User: One glutamate on a target helix touches all three CDR loops of a nanobody. I want to understand the site around it, on a YlxR family protein from an Actinomycetota bacterium, possibly a single domain.

The target: MLKKEPIRTCVGCRQKKPKTKLVRIVKEHKEVIIDDTGKKSGRGAYICLNEKCIEQALRSDSLSRALKCTFDEKTLAAELLKKAGHKNDQTSQGNG

The starting nanobody: EVQLVESGGGLVQAGGSLRLSCVASGITNFKSAMAWYRQPPGNERDWVATILRGFAFYADSVKGRFTVSRDNAKNTLYLQMNSLEPEDTATYYCWDHRRNIWGQGTLVTVSS

The predicted pose of the binder on its target:
């Protein structure tokens, strides 16, 4: 039915991008987590998975504002960086 | 080709200080995000501190006591640990974001 990707704004760089090019962060119950499925219930925020956008979001509290809650943004930023590193490893598996 | 080697761990009394080093080999420019993690005995590996483009941030449990830094000329990441507590006992690992590689770890034991 709807085949066109929705557009979302990265909380880091403020650029509009297809939803599939961003990582979704959601508040689930009392926790803020990375939503790998895109289907978890709740308010979502979106961010590019790179160092610059993660730094900008952390410095400006953009995730807390987007999710309208207070949480440990530092621990989440570390998780996002780890996820970005894992993705880089898979992407560059062919040549170092 | 790129390897991370941690050093500086050991046995220290509570209230003491240690400085950990993580030397990266095979890197021509040392600019990516790097982090320290620790694995307490019998537990999962926990995040400790990250340095990201010169911006440093810390887990709440170590904030104010630990300082992460790096020396790009020496390809070395440091973790200065002050006011150590027995709960800081763990194997400490260095992690490089760009290459998603870990060092082998250095054991820190804090006695009461």
């Amino acid at each position: 039915m709807l085949k066109k990707e929705p557009i979302r704004t990265c909380v880091g760089c403020r650029q509009k991008k297809p939803k599939t090019k961003l990582v979704r962060i959601v508040k689930e119950h009392k926790e803020v987590i990375i939503d790998d499925t895109g289907k978890k219930s709740g308010r979502g925020a979106y961010i590019c998975l790179n160092e610059k956008c993660i730094e900008q979001a952390l410095r400006s509290d953009s995730l807390s504002r987007a999710l309208k809650c207070t949480f440990d943004e530092k621990t989440l930023a570390a998780e996002l960086l780890k996820k970005a590193g894992h993705k880089n490893d898979q992407t560059s598996q062919g040549n170092g | 080709e790129v390897q991370l080697v941690e050093s500086g761990g050991g046995l220290v009394q509570a209230g003491g200080s240690l400085r950990l080093s993580c030397v990266a080999s095979g890197i021509t420019n040392f600019k990516s995000a790097m982090a320290w993690y620790r694995q307490p005995p019998g537990n999962e590996r926990d995040w400790v501190a990250t340095i990201l483009r010169g911006f440093a941030f810390y887990a709440d449990s170590v904030k104010g006591r630990f300082t992460v830094s790096r020396d790009n000329a020496k390809n070395t990441l440091y973790l200065q640990m002050n006011s150590l507590e027995p709960e800081d006992t763990a194997t400490y690992y260095c992690w490089d974001h760009r290459r998603n590689i870990w060092g082998q770890g250095t054991l820190v034991t804090v006695s009461s």

Reply: That is target Glu51, with both chains numbered sequentially rather than by an antibody scheme. All structures and binding outcomes here are computed, not measured. Each step makes substitutions in the nanobody and is compared with the best design so far.

User: Which direction does binding move with Phe55Thr?

Reply: Upward, in the prediction. In CDR2, phenylalanine rests against target Leu58 and Arg59. The small, polar threonine instead hydrogen-bonds to target Glu55 through both backbone and side chain, and neighbouring Gly54 adds a backbone bond. Surrounding a carboxylate with donors plausibly explains the gain. Thr55 is kept.

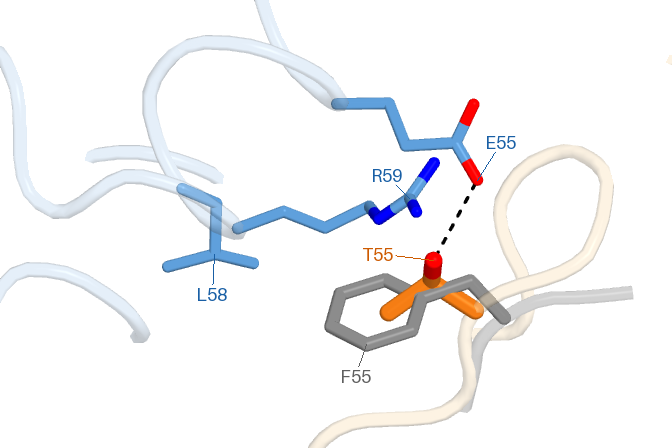
Phe55Thr beside target Glu55, Leu58 and Arg59, with the old side chain gray, the new one orange and target residues blue. In every panel, a dashed line is a polar contact in that particular model; the discussion ignores those that don't recur across predictions.

User: Do Thr55Phe, Phe57Tyr and Arg98Ile make it a better binder?

Reply: No, a far worse one is predicted. Restoring phenylalanine removes position 55's bonds to target Glu55. Tyr57, also in CDR2, loses target Ala77, and Ile98 in CDR3 loses a backbone bond to target Asn88. Any of these could contribute.

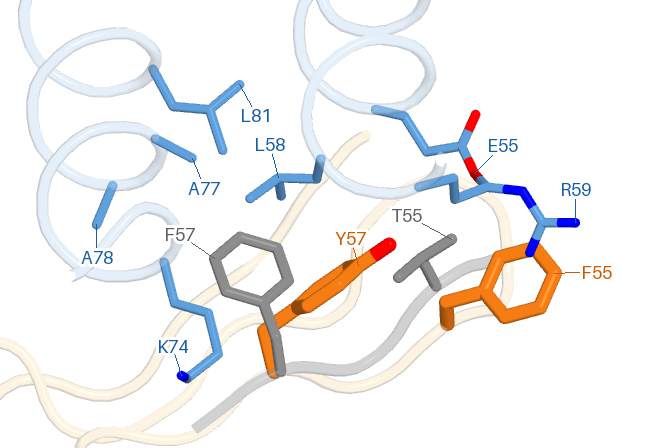
Phe57Tyr and Thr55Phe near target Glu55, Leu58, Arg59, Lys74 and Ala77.

User: Is His97Leu likely to strengthen binding?

Reply: No, it is predicted to weaken it greatly. This CDR3 histidine hydrogen-bonds to target Glu51 and touches Leu81 and Ala84. Leucine's side chain cannot make that bond, which may matter in this design, but the variant has no reliable modelled placement to show why.

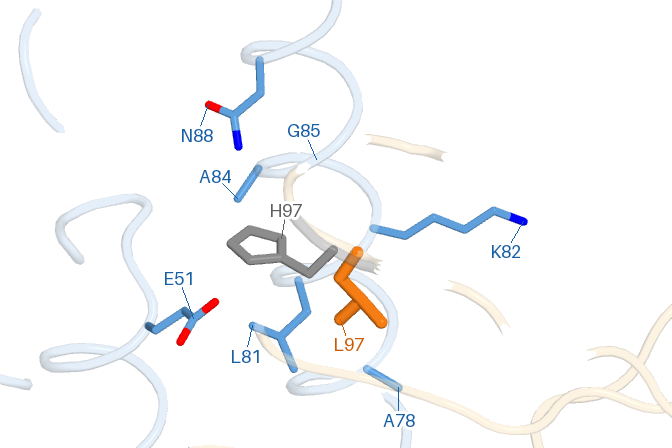
His97Leu overlaid on the earlier pose, near target Glu51, Leu81 and Ala84.

User: Where does binding go with Phe57Leu, His97Leu and Arg98Lys?

Reply: Sharply downward, as modelled, and again the complex is uncertain. His97Leu already does that alone, so this says little about the other two.

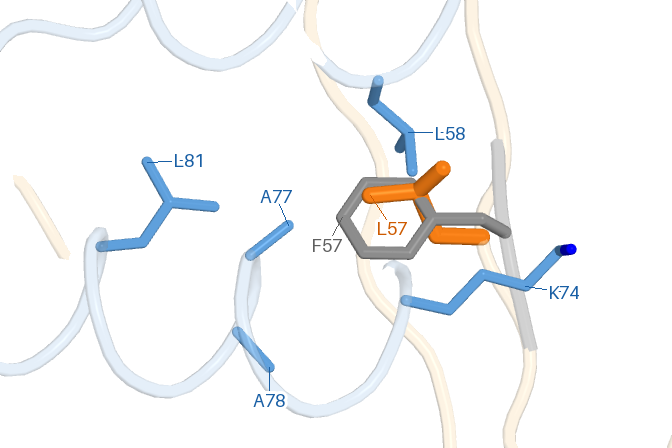
Phe57Leu overlaid on the earlier pose, near target Leu58, Lys74 and Ala77.

User: Do Leu52Val and Arg53Ser improve the binder?

Reply: No, the prediction is far worse, with no dependable pose. In CDR2, Leu52 touches target Glu51, Ile54, Glu55 and Leu81, while Arg53 forms a salt bridge with Glu55. Both replacements are shorter and serine is uncharged, so packing and charge pairing may suffer together.

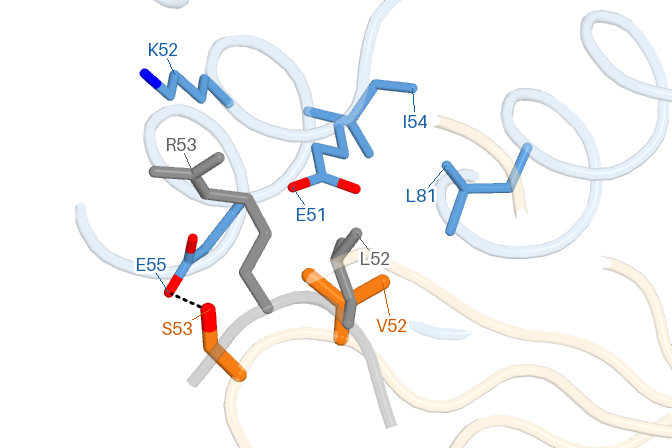
Leu52Val and Arg53Ser near target Glu51, Ile54, Glu55 and Leu81.

User: Are Lys31Asn and Phe57Leu likely to tighten binding?

Reply: No, a large loss is predicted. Position 31 in CDR1 only grazes target Glu51 either way. Phe57 reaches target Leu58, Lys74 and Ala77, whereas leucine keeps just Leu58, making it the likelier cause.

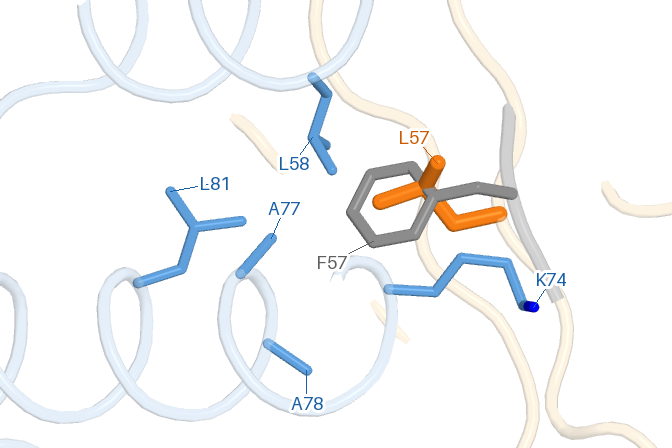
Phe57Leu amid target Leu58, Lys74 and Ala77.

User: Which way does Phe57Leu alone move binding?

Reply: Far downward in the prediction, so this substitution is enough. Leucine touches target Leu58 and Lys74 but misses Ala77, and nearby Arg53 and Thr55 lose some packing. The broad ring seems to fill this patch and steady CDR2.

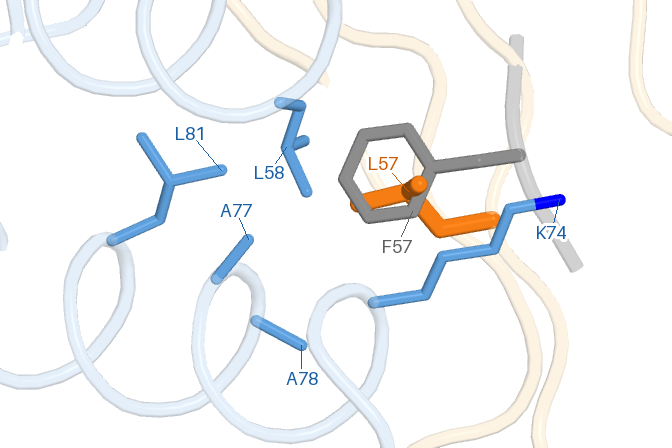
Phe57Leu with target Leu58, Lys74, Ala77 and Leu81.

User: Do Gly54Ser, Ala56Leu and Arg98Lys make a better binder?

Reply: Yes, they are predicted to. Ser54 in CDR2 keeps glycine's backbone bond to target Glu55 and adds one from its hydroxyl. Position 56 has no lasting contact before or after, and Lys98 preserves the backbone bond to target Asn88. Serine offers the simplest explanation, though it is not isolated. All three carry forward.

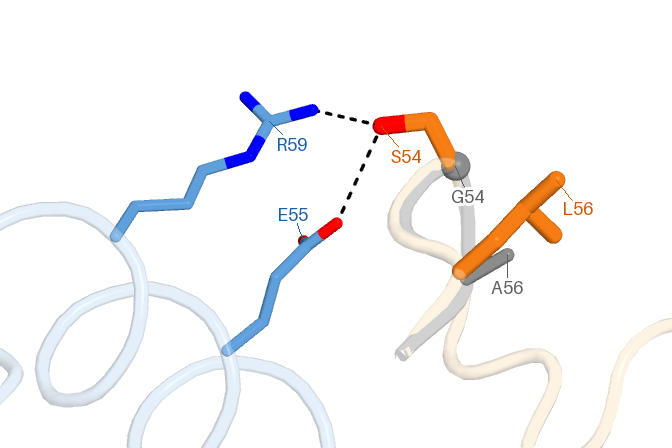
Gly54Ser and Ala56Leu near target Glu55 and Arg59.

User: Are Met34Asn and Phe57Leu likely to strengthen binding?

Reply: No, they are expected to weaken it. Leu57 again misses target Ala77. In CDR1, Asn34 brushes target Glu51 where methionine had no stable contact, but neighbouring Ala33 loses its backbone bond and packing there. Either change could be responsible.

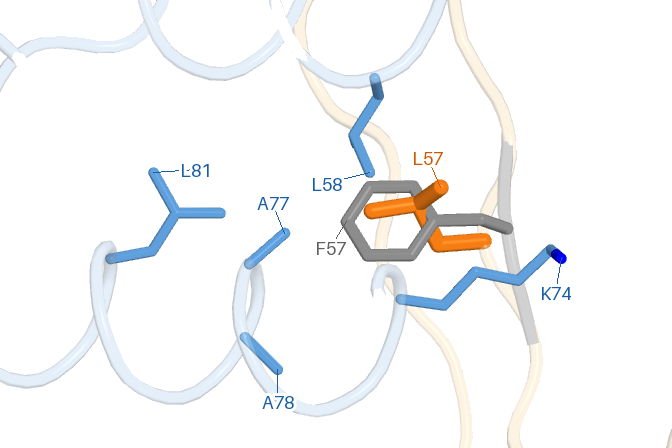
Phe57Leu alongside target Leu58, Lys74 and Ala77.

User: Which direction do Ser54Asp and Asn100Ser take binding?

Reply: Downward, by prediction. Asp54 loses the side-chain bond to target Glu55 and brings a like charge near it. In CDR3, Ser100 trades packing against target Gly85 and Asp89 for bonds to the backbone of Gly85 and His86, while Lys98 lets go of target Asn88. Repulsion is plausible, but the effects are not separated.

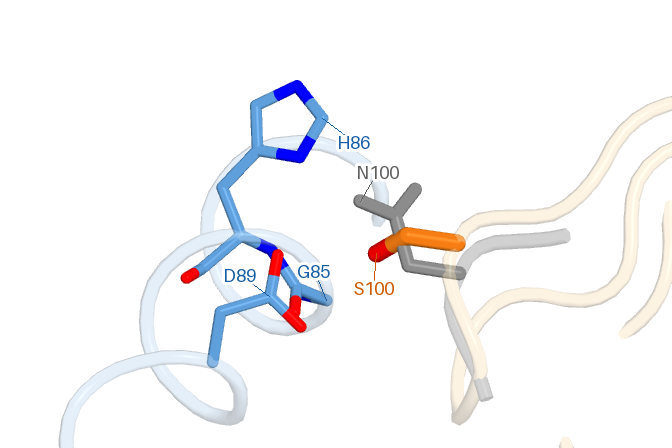
Asn100Ser near target Gly85, His86 and Asp89.

User: Does Leu52Val by itself make a better binder?

Reply: No, a worse one is predicted. Valine still touches target Glu51, Glu55 and Leu81 but loses Ile54. Leucine's extra carbon apparently supplies useful reach into this hydrophobic spot.

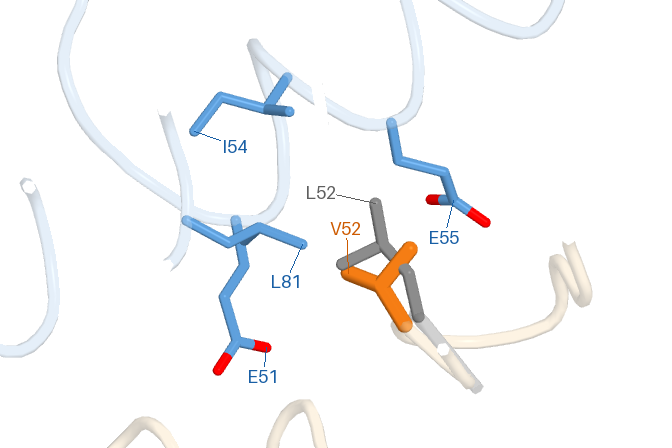
Leu52Val among target Glu51, Ile54, Glu55 and Leu81.

User: Are His97Leu and Arg99Tyr likely to strengthen binding?

Reply: Yes, the prediction is that they do, and both are kept. Leu97 gives up the hydrogen bond to target Glu51, still nestles against Glu51, Leu81 and Ala84, and gains a backbone bond to Asn88. Tyr99 in CDR3 skims target Asp89, where arginine had no consistent contact. Histidine's bond is evidently dispensable here. The reversal for Leu97 could reflect Tyr99 or the substitutions adopted at 54, 56 and 98; the contacts do not settle it.

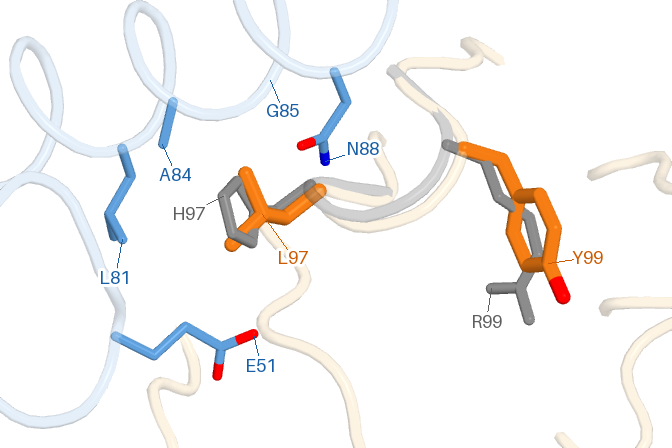
His97Leu and Arg99Tyr near target Glu51, Leu81, Ala84 and Asn88.

User: Which way does binding move with Arg53Ala?

Reply: Steeply downward in the model, leaving no trustworthy pose. Arginine lies along target Glu51 and Lys52 and pairs its charge with Glu55. Alanine has neither the length nor the charge, and both may count.

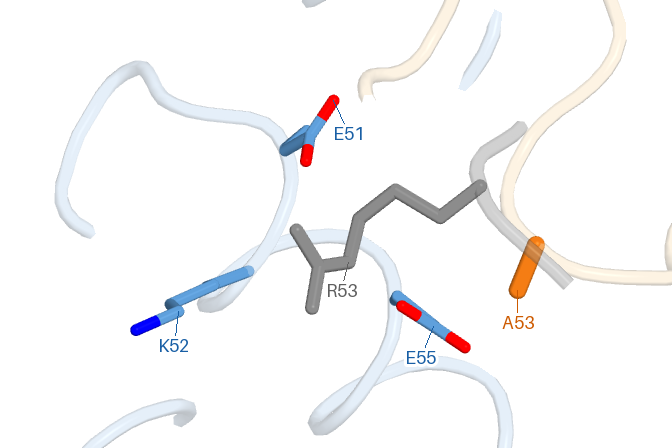
Arg53Ala near target Glu51, Lys52 and Glu55.

User: Does Thr55Tyr make this a better binder?

Reply: No, it is predicted to be far worse, without a convincing placement. By now Thr55 hydrogen-bonds to both target Glu55 and Arg59. Tyrosine also has a hydroxyl, but at the end of a bulky ring. Like the phenylalanine results, this suggests a preference for a compact polar group.

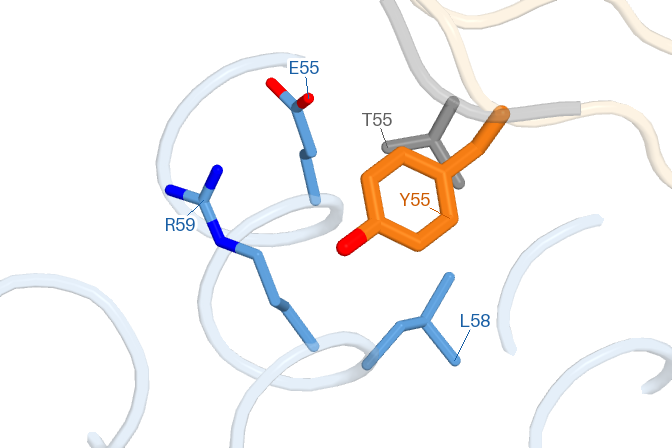
Thr55Tyr beside target Glu55, Leu58 and Arg59.

User: Are Tyr58Ser and Asn100Tyr likely to strengthen binding?

Reply: No, the predicted weakening is large. Ser58 in CDR2 loses a faint touch on target Lys74. Asn100 sits against target Gly85 and now hydrogen-bonds to Asp89, while tyrosine holds no steady contact. Framework Tyr37 also leaves target Lys82, suggesting a wider shift.

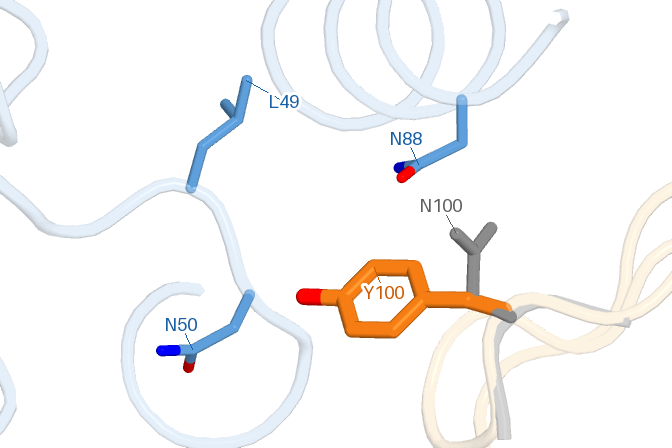
Asn100Tyr with the old binder overlaid on the new pose, near target Leu49, Asn50 and Asn88.

User: Where does binding go with Ala33Arg, Arg53Tyr and Trp95Phe?

Reply: Far down, according to the prediction, and the docking is uncertain. Arginine may crowd Ala33's close approach to target Glu51, tyrosine cannot form the salt bridge to Glu55, and phenylalanine shrinks the CDR3 ring lying on target Leu81 and Lys82. Their shares cannot be told apart.

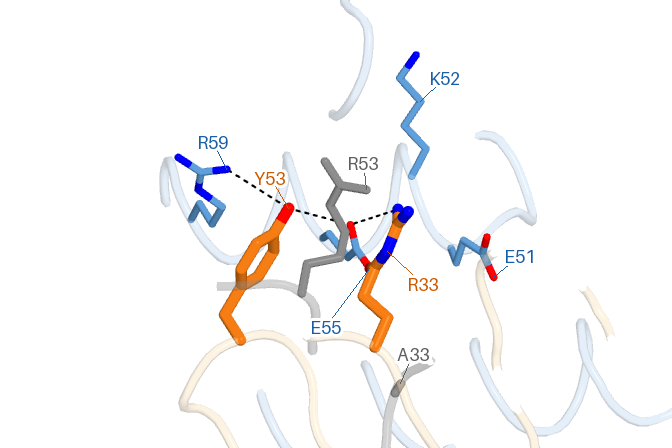
Arg53Tyr and Ala33Arg near target Glu51, Lys52 and Glu55.

User: Do Lys31Pro and Asn100Tyr give a better binder?

Reply: No, a far worse one is expected, with no credible pose. Lys31 hardly meets target Glu51, but proline could distort CDR1. Tyrosine again displaces Asn100, the partner of target Asp89. That makes it suspect, although it never appears alone.

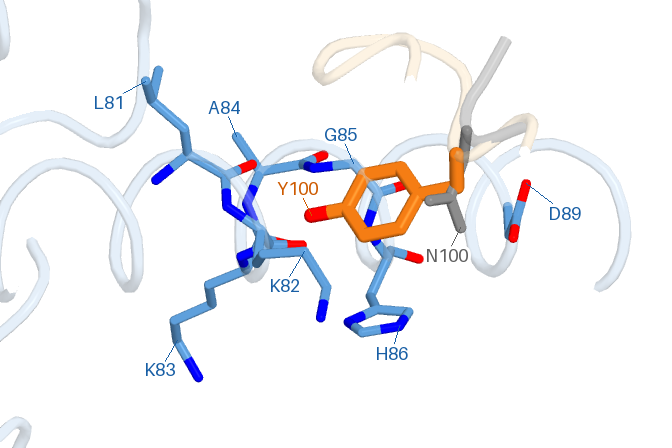
Asn100Tyr overlaid on the earlier pose, near target Gly85, His86 and Asp89.

User: Which design is best overall?

Reply: The one combining Gly54Ser, Phe55Thr, Ala56Leu, His97Leu, Arg98Lys and Arg99Tyr. It has a confidently modelled interface and is predicted to bind far better than the start.

Its sequence: EVQLVESGGGLVQAGGSLRLSCVASGITNFKSAMAWYRQPPGNERDWVATILRSTLFYADSVKGRFTVSRDNAKNTLYLQMNSLEPEDTATYYCWDLKYNIWGQGTLVTVSS

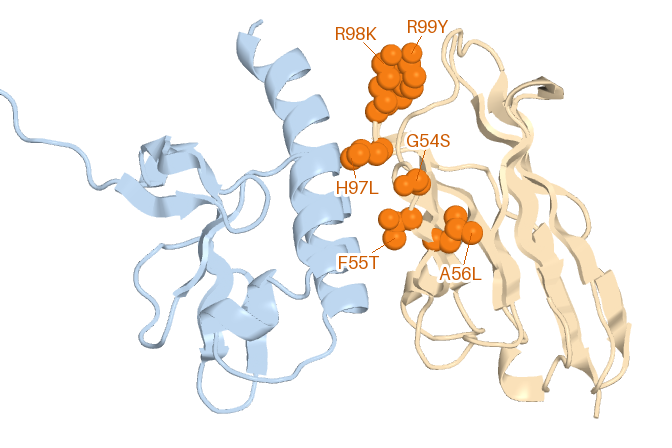
The final complex, with the target pale blue, the binder pale orange and the side chains that differ from the start as orange spheres.

User: So what does this target want from a binder?

Reply: The predictions favor a CDR2 that surrounds target Glu55 with polar partners: Arg53 for the salt bridge, and small hydroxyl side chains at 54 and 55, which also reach target Arg59. Beside these they favor close hydrophobic packing, with Leu52 reaching target Ile54 and Phe57 spanning target Leu58, Lys74 and Ala77.

The best design also keeps Ala33 against target Glu51, framework Trp47 on target Lys74, Thr75 and Ala78, and Trp95 on target Leu81 and Lys82, though none is varied alone. In CDR3, the backbones of 97 and 98 bond to target Asn88, and Asn100 meets target Asp89. Leucine at 97 is favored only in combination.

The predictions argue against shortening 52 or 53, putting an aromatic ring at 55 or leucine at 57, and, less certainly, aspartate at 54 or tyrosine at 100.